Side-chain replacements in a nanobody designed against a DUF370 domain-containing protein

The starting design is a 120-residue nanobody (VHH), modelled with its three binding loops (CDR1 to CDR3) and part of its framework against strands and helices of a DUF370 domain-containing protein from the bacterial candidate phyla. All structures and binding effects described here are computed, and none is measured. Numbering is sequential along each chain and follows no antibody scheme.

Target sequence: MKTLHIGQGVFFGEHEVIGIFSSISLNSDFLEKMKEERKIRNESEKQKSLALIDKKGKVLLYFSRINAGSLIKRITE

Starting nanobody sequence: EVQLAESGGGLVEPGGSLRLSCAASGRISSIISMGWGRQAPGKQRELVATISRWGRPFYVDSVKGRFTISRDNAKNTVYLQMNSLKPEDTAVYYCNAWGGRDPDDNGVSWGQGTQVTVSS

Folding the sequences together gives this model.
Amino acid sequence: MKTLHIGQGVFFGEHEVIGIFSSISLNSDFLEKMKEERKIRNESEKQKSLALIDKKGKVLLYFSRINAGSLIKRITE
Amino acid sequence: EVQLAESGGGLVEPGGSLRLSCAASGRISSIISMGWGRQAPGKQRELVATISRWGRPFYVDSVKGRFTISRDNAKNTVYLQMNSLKPEDTAVYYCNAWGGRDPDDNGVSWGQGTQVTVSS
Repeated sequence: MKTLHIGQGVFFGEHEVIGIFSSISLNSDFLEKMKEERKIRNESEKQKSLALIDKKGKVLLYFSRINAGSLIKRITE
Repeated sequence: EVQLAESGGGLVEPGGSLRLSCAASGRISSIISMGWGRQAPGKQRELVATISRWGRPFYVDSVKGRFTISRDNAKNTVYLQMNSLKPEDTAVYYCNAWGGRDPDDNGVSWGQGTQVTVSS
């Protein structure tokens, strides 16, 4: 089973990954709602990507300084 | 390169149903998720639903309970079953795929869009 390392020692199993996005691909209303519900993790001013993660039915959005293409490559190769 | 072929849009009355399809071809082995966005006139494109290659779906609140996303891995096709359609669902619906491009890209491919119009 492959794992996704998104930096700062944070890992997920491939089955937990719903999607990987660049920060500019998600609309602001969605991001604001996730922030209001306190479902954003690993917040950083220098993020390049976001991983949408399902942890036992709980959906979380993790920021990463690694770009989306590189994260996708890590879990698909 | 990933090519996305969309179909299923149309004109429907409020309360009606439509089923959108999107077939992926090309470099599909690296796709980790496929989904749908939509853009209404004068608005920004918004996420609607996404499904991972492992079958984990996600829906935005405005469509949860009315729309169902599914994936046929053998055909590399995703479907969006849209029930109980409302006028506010009127938009161009775009299929997307994450993971089907070269590592130097943004990692997303978009289809050309299919119009969905819900009108009495």

In CDR1, binder S30 rests on target T76, and I32 lies against G19, I20, I72 and I75. In CDR2, S52 meets target I18, W54 covers E14 and H15, R56 forms a salt bridge with D54, and F58 sits on a hydrophobic patch comprising F30, L52 and V59. W98 of CDR3 contacts target I20, F21, S25 and I72. From the framework, L47 leans on target F30, while D61 pairs with K33 near the like-charged E37. Each mutant is built on, and compared with, the best design so far, called the working design.

Once S52T, R56S, F58D and G99S are introduced, the predicted interaction persists essentially unaltered. The nanobody adopts a different pose, however, with T52 against target F21 and S25 and hydrogen-bonded to the S25 backbone. S56 also meets S25, without the former salt bridge, while D58 leaves the hydrophobic patch and S99 has no steady contact. The tie therefore says little about what the original pose tolerates, and the starting design stays.

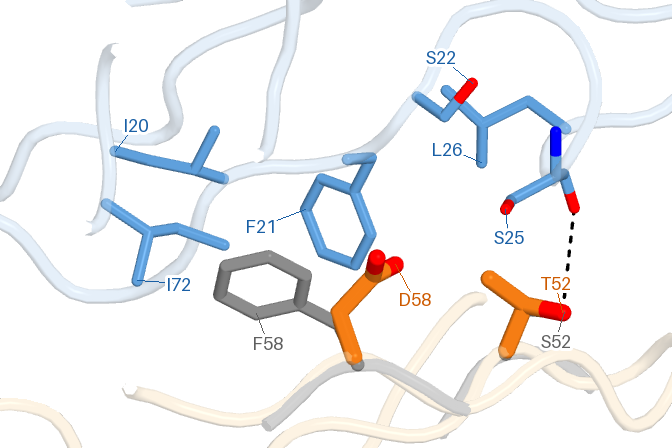
F58D and S52T near target I20, F21 and S25, with the old binder laid onto the new pose, old side chains gray, new ones orange and target residues blue. Dashes in these pictures mark polar contacts in a single prediction; the text counts only contacts that most of the models share.

Versus the working design, the S33A, S52Y, F58V mutant is predicted to be a far weaker binder. No reliable pose emerges, so explanations rest on the old contacts. Tyrosine may crowd the space that serine occupies beside target I18, and valine may cover too little of F30, L52 and V59.

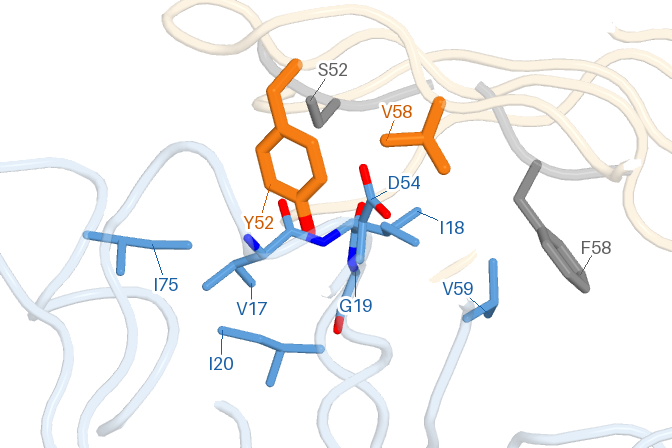
S52Y and F58V, shown with target I18, D54 and V59.

In the F58I, N106F mutant, predicted recognition of the target is far poorer than in the working design. Its placement is again uncertain. Isoleucine keeps position 58 hydrophobic but lacks the flat ring, and phenylalanine adds bulk where N106 only skims target S22, I24, A68 and G69. Either could be responsible.

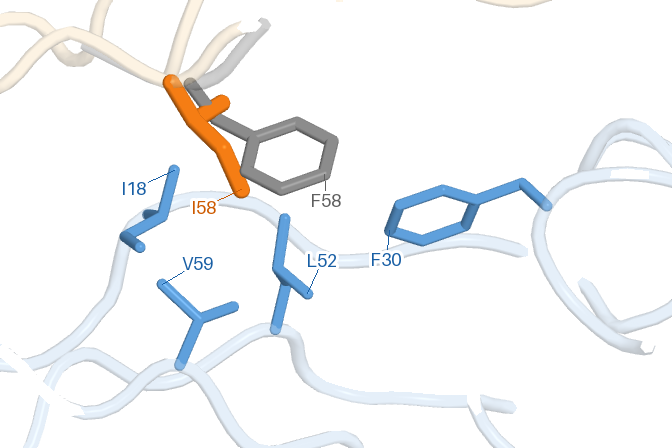
F58I, shown with target I18, F30, L52 and V59.

In a word, the prediction for W54N, W98M and D105Y together is worse. The model settles on no dependable pose. Both tryptophans give up broad contact surfaces, W54 on target E14 and H15 and W98 around I20, F21 and I72, whereas D105 has no steady contact to lose. The replacements cannot be judged separately.

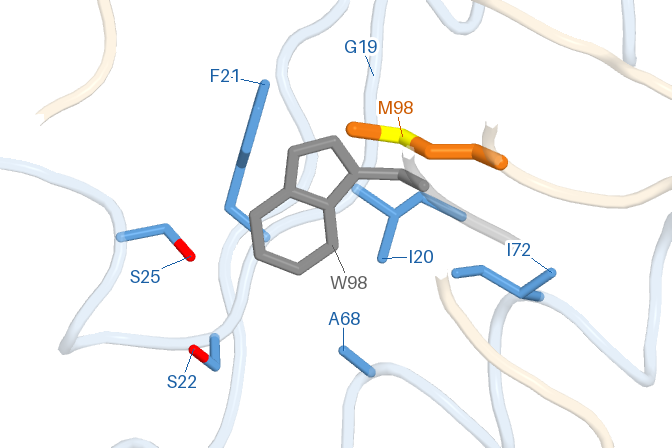
W98M, shown with target I20, F21, S25 and I72.

The S30K, I32Y, F58Y, W98Q mutant has a higher predicted affinity than the working design. Y32 keeps the contact with target I75, adds V17, and hydrogen-bonds to the backbone of E14 and V17. Q98 remains against I20 and I72 and bonds to the I20 backbone, while binder S33 now bonds to that of I18. Y58 adds I18 to its patch, and K30 only grazes T76 and E77. Satisfying exposed backbone groups along the target strand plausibly helps, though no replacement is isolated. All four are carried forward.

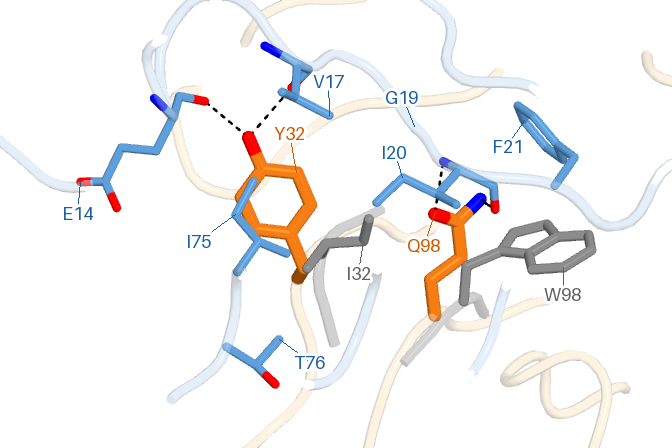
I32Y and W98Q, shown with target E14, V17, I20 and I75.

For Y32F, I51L, W54P and D105N, the predicted outcome is a loss of affinity. F32 stays on target V17 and I75 and reaches T76, but cannot make the tyrosine's hydrogen bonds. P54 retains H15 and loses E14, so reduced coverage of this helical segment may contribute. Positions 51 and 105 lose only marginal contacts.

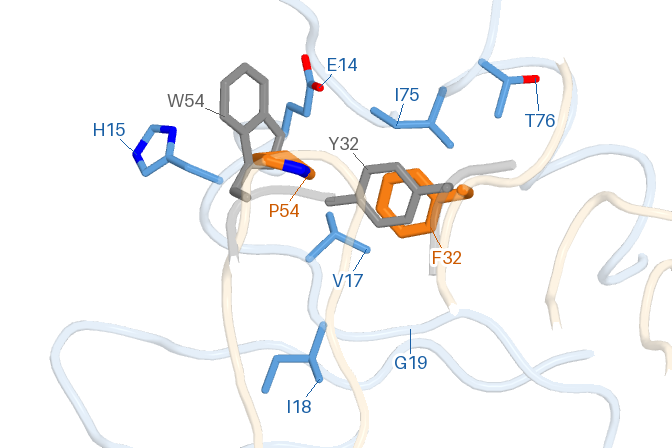
Y32F and W54P, shown with target E14, H15, V17 and I75.

With Y32F and Y58F in place, the modelled interaction remains about as strong. F32 still contacts target V17 and I75 without the backbone bonds, and F58 keeps F30, L52 and V59 while releasing I18. Both hydroxyls thus appear dispensable, which suggests that the preceding loss involves replacements other than Y32F. The working design keeps its tyrosines.

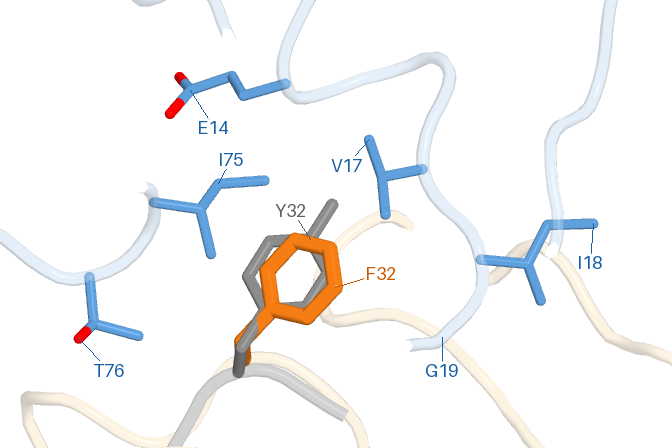
Y32F, shown with target E14, V17 and I75.

Against the working design, the R56Y, P57L mutant is probably the weaker binder in the model. Y56 touches target H15 and D54 but cannot reproduce the salt bridge to D54, and binder W54 loses H15. Position 57 remains at the fringe of I18. The missing charge pair is a plausible cause, although leucine could also alter the loop.

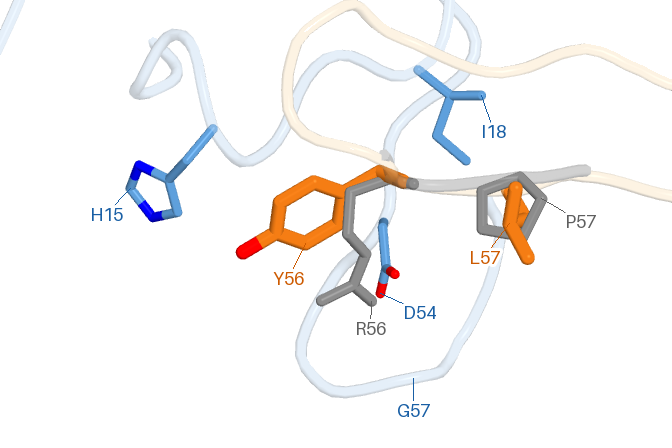
R56Y and P57L, shown with target H15, I18 and D54.

In the W54L, P57A mutant, computed recognition improves over the working design. L54 covers target E14 and H15 as tryptophan does, and A57, like proline, scarcely reaches I18. Binder Y32 gains contact with E14 and T76, while R53 comes near the like-charged target K2. The contacts at the replaced positions do not explain the gain, though the loop may settle more comfortably. Both replacements are retained.

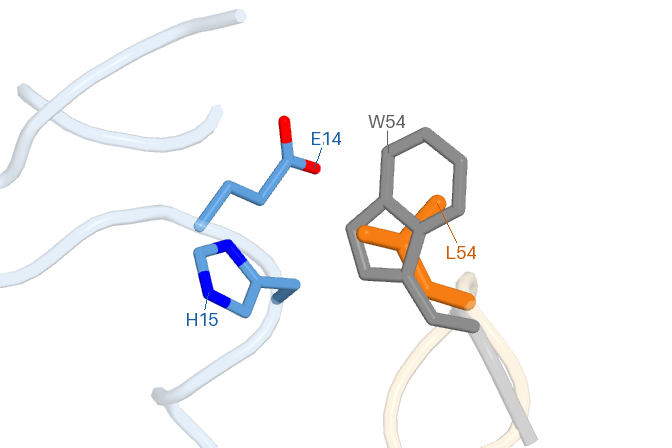
W54L, shown with target E14 and H15.

Summed up briefly, L54Q, Y58S and N106S are predicted to be far worse. No pose can be assigned with confidence. Serine removes the ring that spans target I18, F30, L52 and V59, and glutamine puts a polar group where leucine lies on E14 and H15. These changes seem likelier causes than the one at 106, whose earlier contacts are slight.

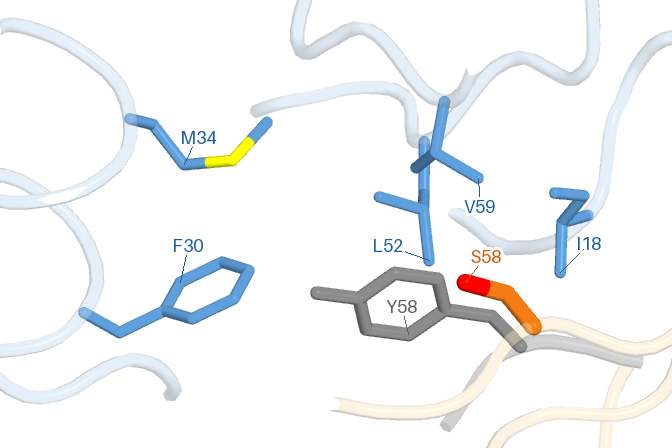
Y58S, shown with target I18, F30, L52 and V59.

The affinity of the G99S, V108I mutant appears higher in the prediction than that of the working design. S99 brushes target G69 as well as the I72 that glycine grazes, and the faint contact at 108 moves from I20 to S25. Such light contacts do not account for the gain, which might reflect the shape of CDR3. Both replacements join the working design.

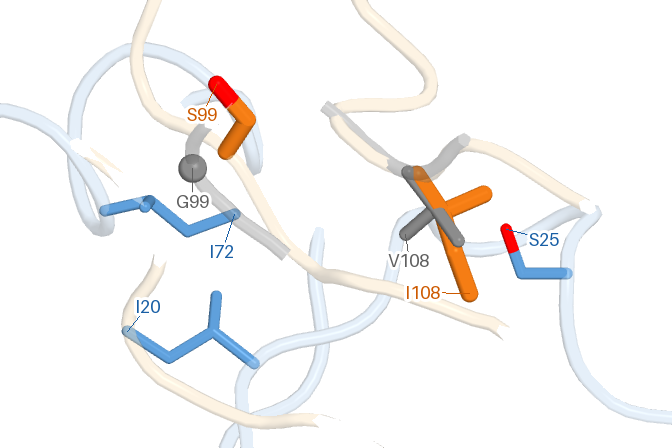
G99S and V108I, shown with target I20, S25 and I72.

For S33A with R53L, the predicted outcome is no appreciable change in affinity. A33 loses the hydrogen bond to the target I18 backbone. L53 gives up a salt bridge with E14 and a bond to the I75 backbone, but also removes a positive charge near K2, which binder K30 now approaches. These polar contacts seem to offer little net benefit, and the working design is unchanged.

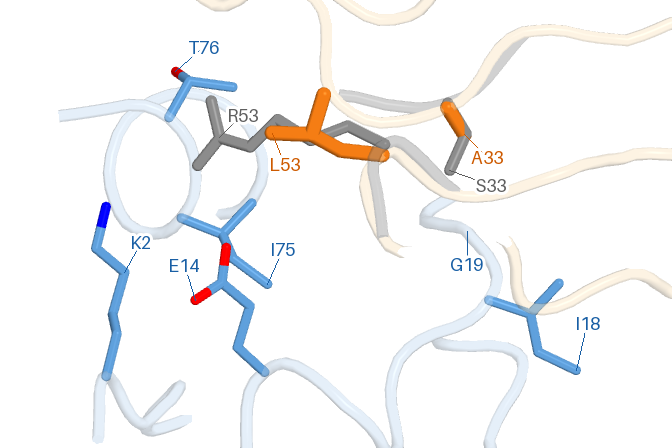
R53L and S33A, shown with target K2, E14, I18 and I75.

Once Y32L and D105P are introduced, the computed interaction holds at about the same strength. L32 trades the tyrosine's backbone bonds for hydrophobic contact with target I20 and I72, keeping I75. P105 forms a main-chain hydrogen bond with G69, and binder R101 pairs with target E77. Position 32 apparently accepts an aliphatic side chain, though the CDR3 contacts may compensate. Neither replacement is adopted.

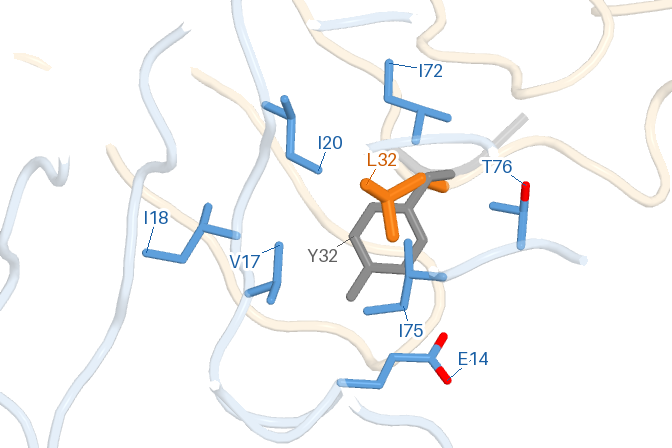
Y32L, shown with target V17, I20, I72 and I75.

Versus the working design, the S52F, L54V mutant is expected to bind far more weakly. It yields no trustworthy pose. As with S52Y, a large ring replaces the small serine beside target I18, so crowding is a reasonable inference. The shorter valine may also cover E14 and H15 less well.

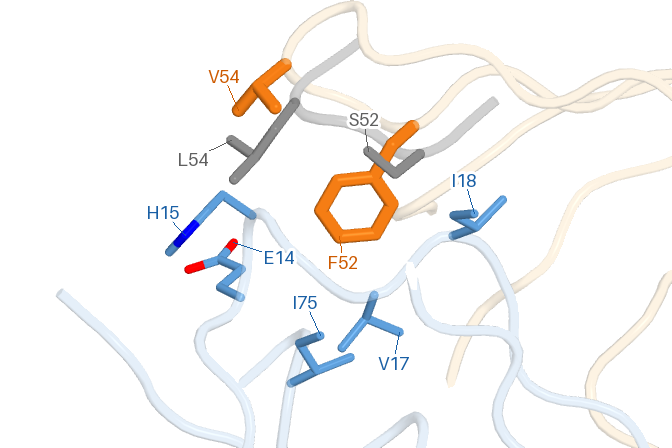
S52F and L54V, shown with target E14, H15 and I18.

In the S33G, D102S, N106D mutant, predicted recognition is better than in the working design. G33 loses the bond to the target I18 backbone, and D106 stays on I24 but drops the asparagine's hydrogen bond to S22. Position 102 has no steady contact before or after. Framework L47 gains a hydrogen bond from its backbone to target N27, but the contacts offer no clear explanation. All three replacements are kept.

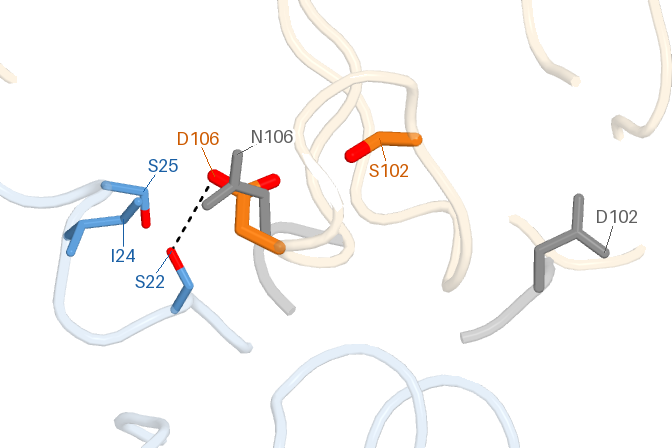
N106D and D102S, shown with target S22, I24 and S25.

The prediction for I31F, L54P and Y58V is, in short, far worse. V58 retains target I18, L52 and V59 but no longer reaches F30, and P54 loses H15 and scarcely meets E14. F31, like isoleucine, only grazes T76. Binder Q44 also loses its hydrogen bonds to target S28. Thinner packing at 54 and 58 is the likely cause, with their shares unresolved.

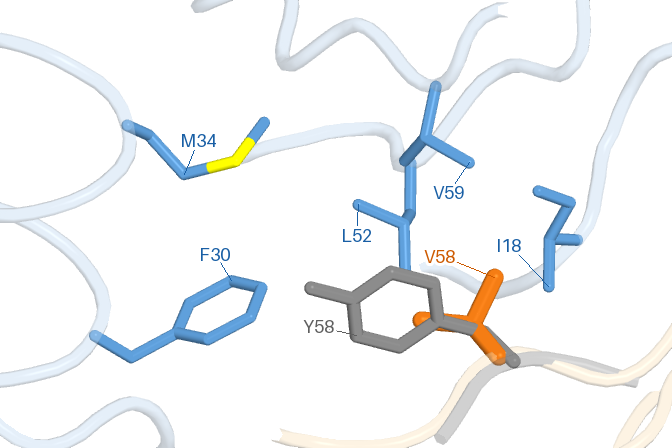
Y58V, shown with target I18, F30, L52 and V59.

The best design overall carries S30K, I32Y, S33G, W54L, P57A, F58Y, W98Q, G99S, D102S, N106D and V108I. It is predicted to bind far better than the starting design, with a confidently modelled interface.

Final nanobody sequence: EVQLAESGGGLVEPGGSLRLSCAASGRISKIYGMGWGRQAPGKQRELVATISRLGRAYYVDSVKGRFTISRDNAKNTVYLQMNSLKPEDTAVYYCNAQSGRSPDDDGISWGQGTQVTVSS

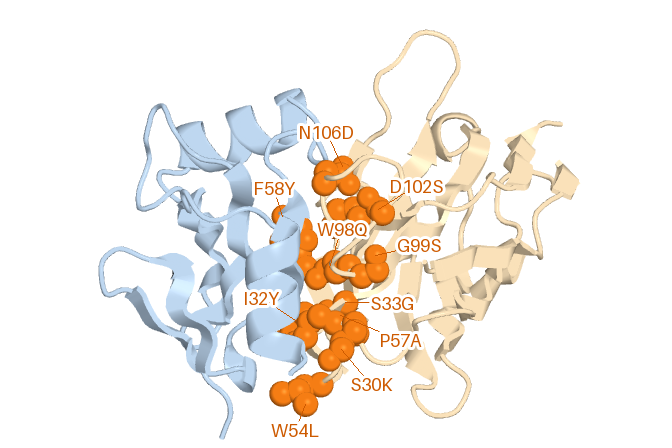
The whole final complex, with the target pale blue, the binder pale orange and side chains that differ from the start as orange spheres.

For this target, the predictions favor an aromatic ring, tyrosine or phenylalanine, at binder position 58 over target F30, L52 and V59. They favor leucine at 54 against E14 and H15, with tryptophan also workable, a small residue at 52 beside I18, and arginine at 56 opposite D54. Position 32 suits a sizeable hydrophobic side chain against I75, with a hydroxyl optional, and glutamine at 98 combines packing on I20 and I72 with a backbone hydrogen bond. Framework Q44, E46, L47 and D61 complete the interface along target N27, S28, F30 and K33, although none is varied here. Positions 33 and 53 appear tolerant.

The predictions disfavor large rings at 52, valine, isoleucine or serine at 58, proline, valine or polar amides at 54, and tyrosine at 56. Each of these is seen only alongside other replacements, so the cautions are inferences. Small changes at the margins of CDR2 and CDR3 also merit testing, since predicted gains arise there without obvious new contacts at the replaced positions.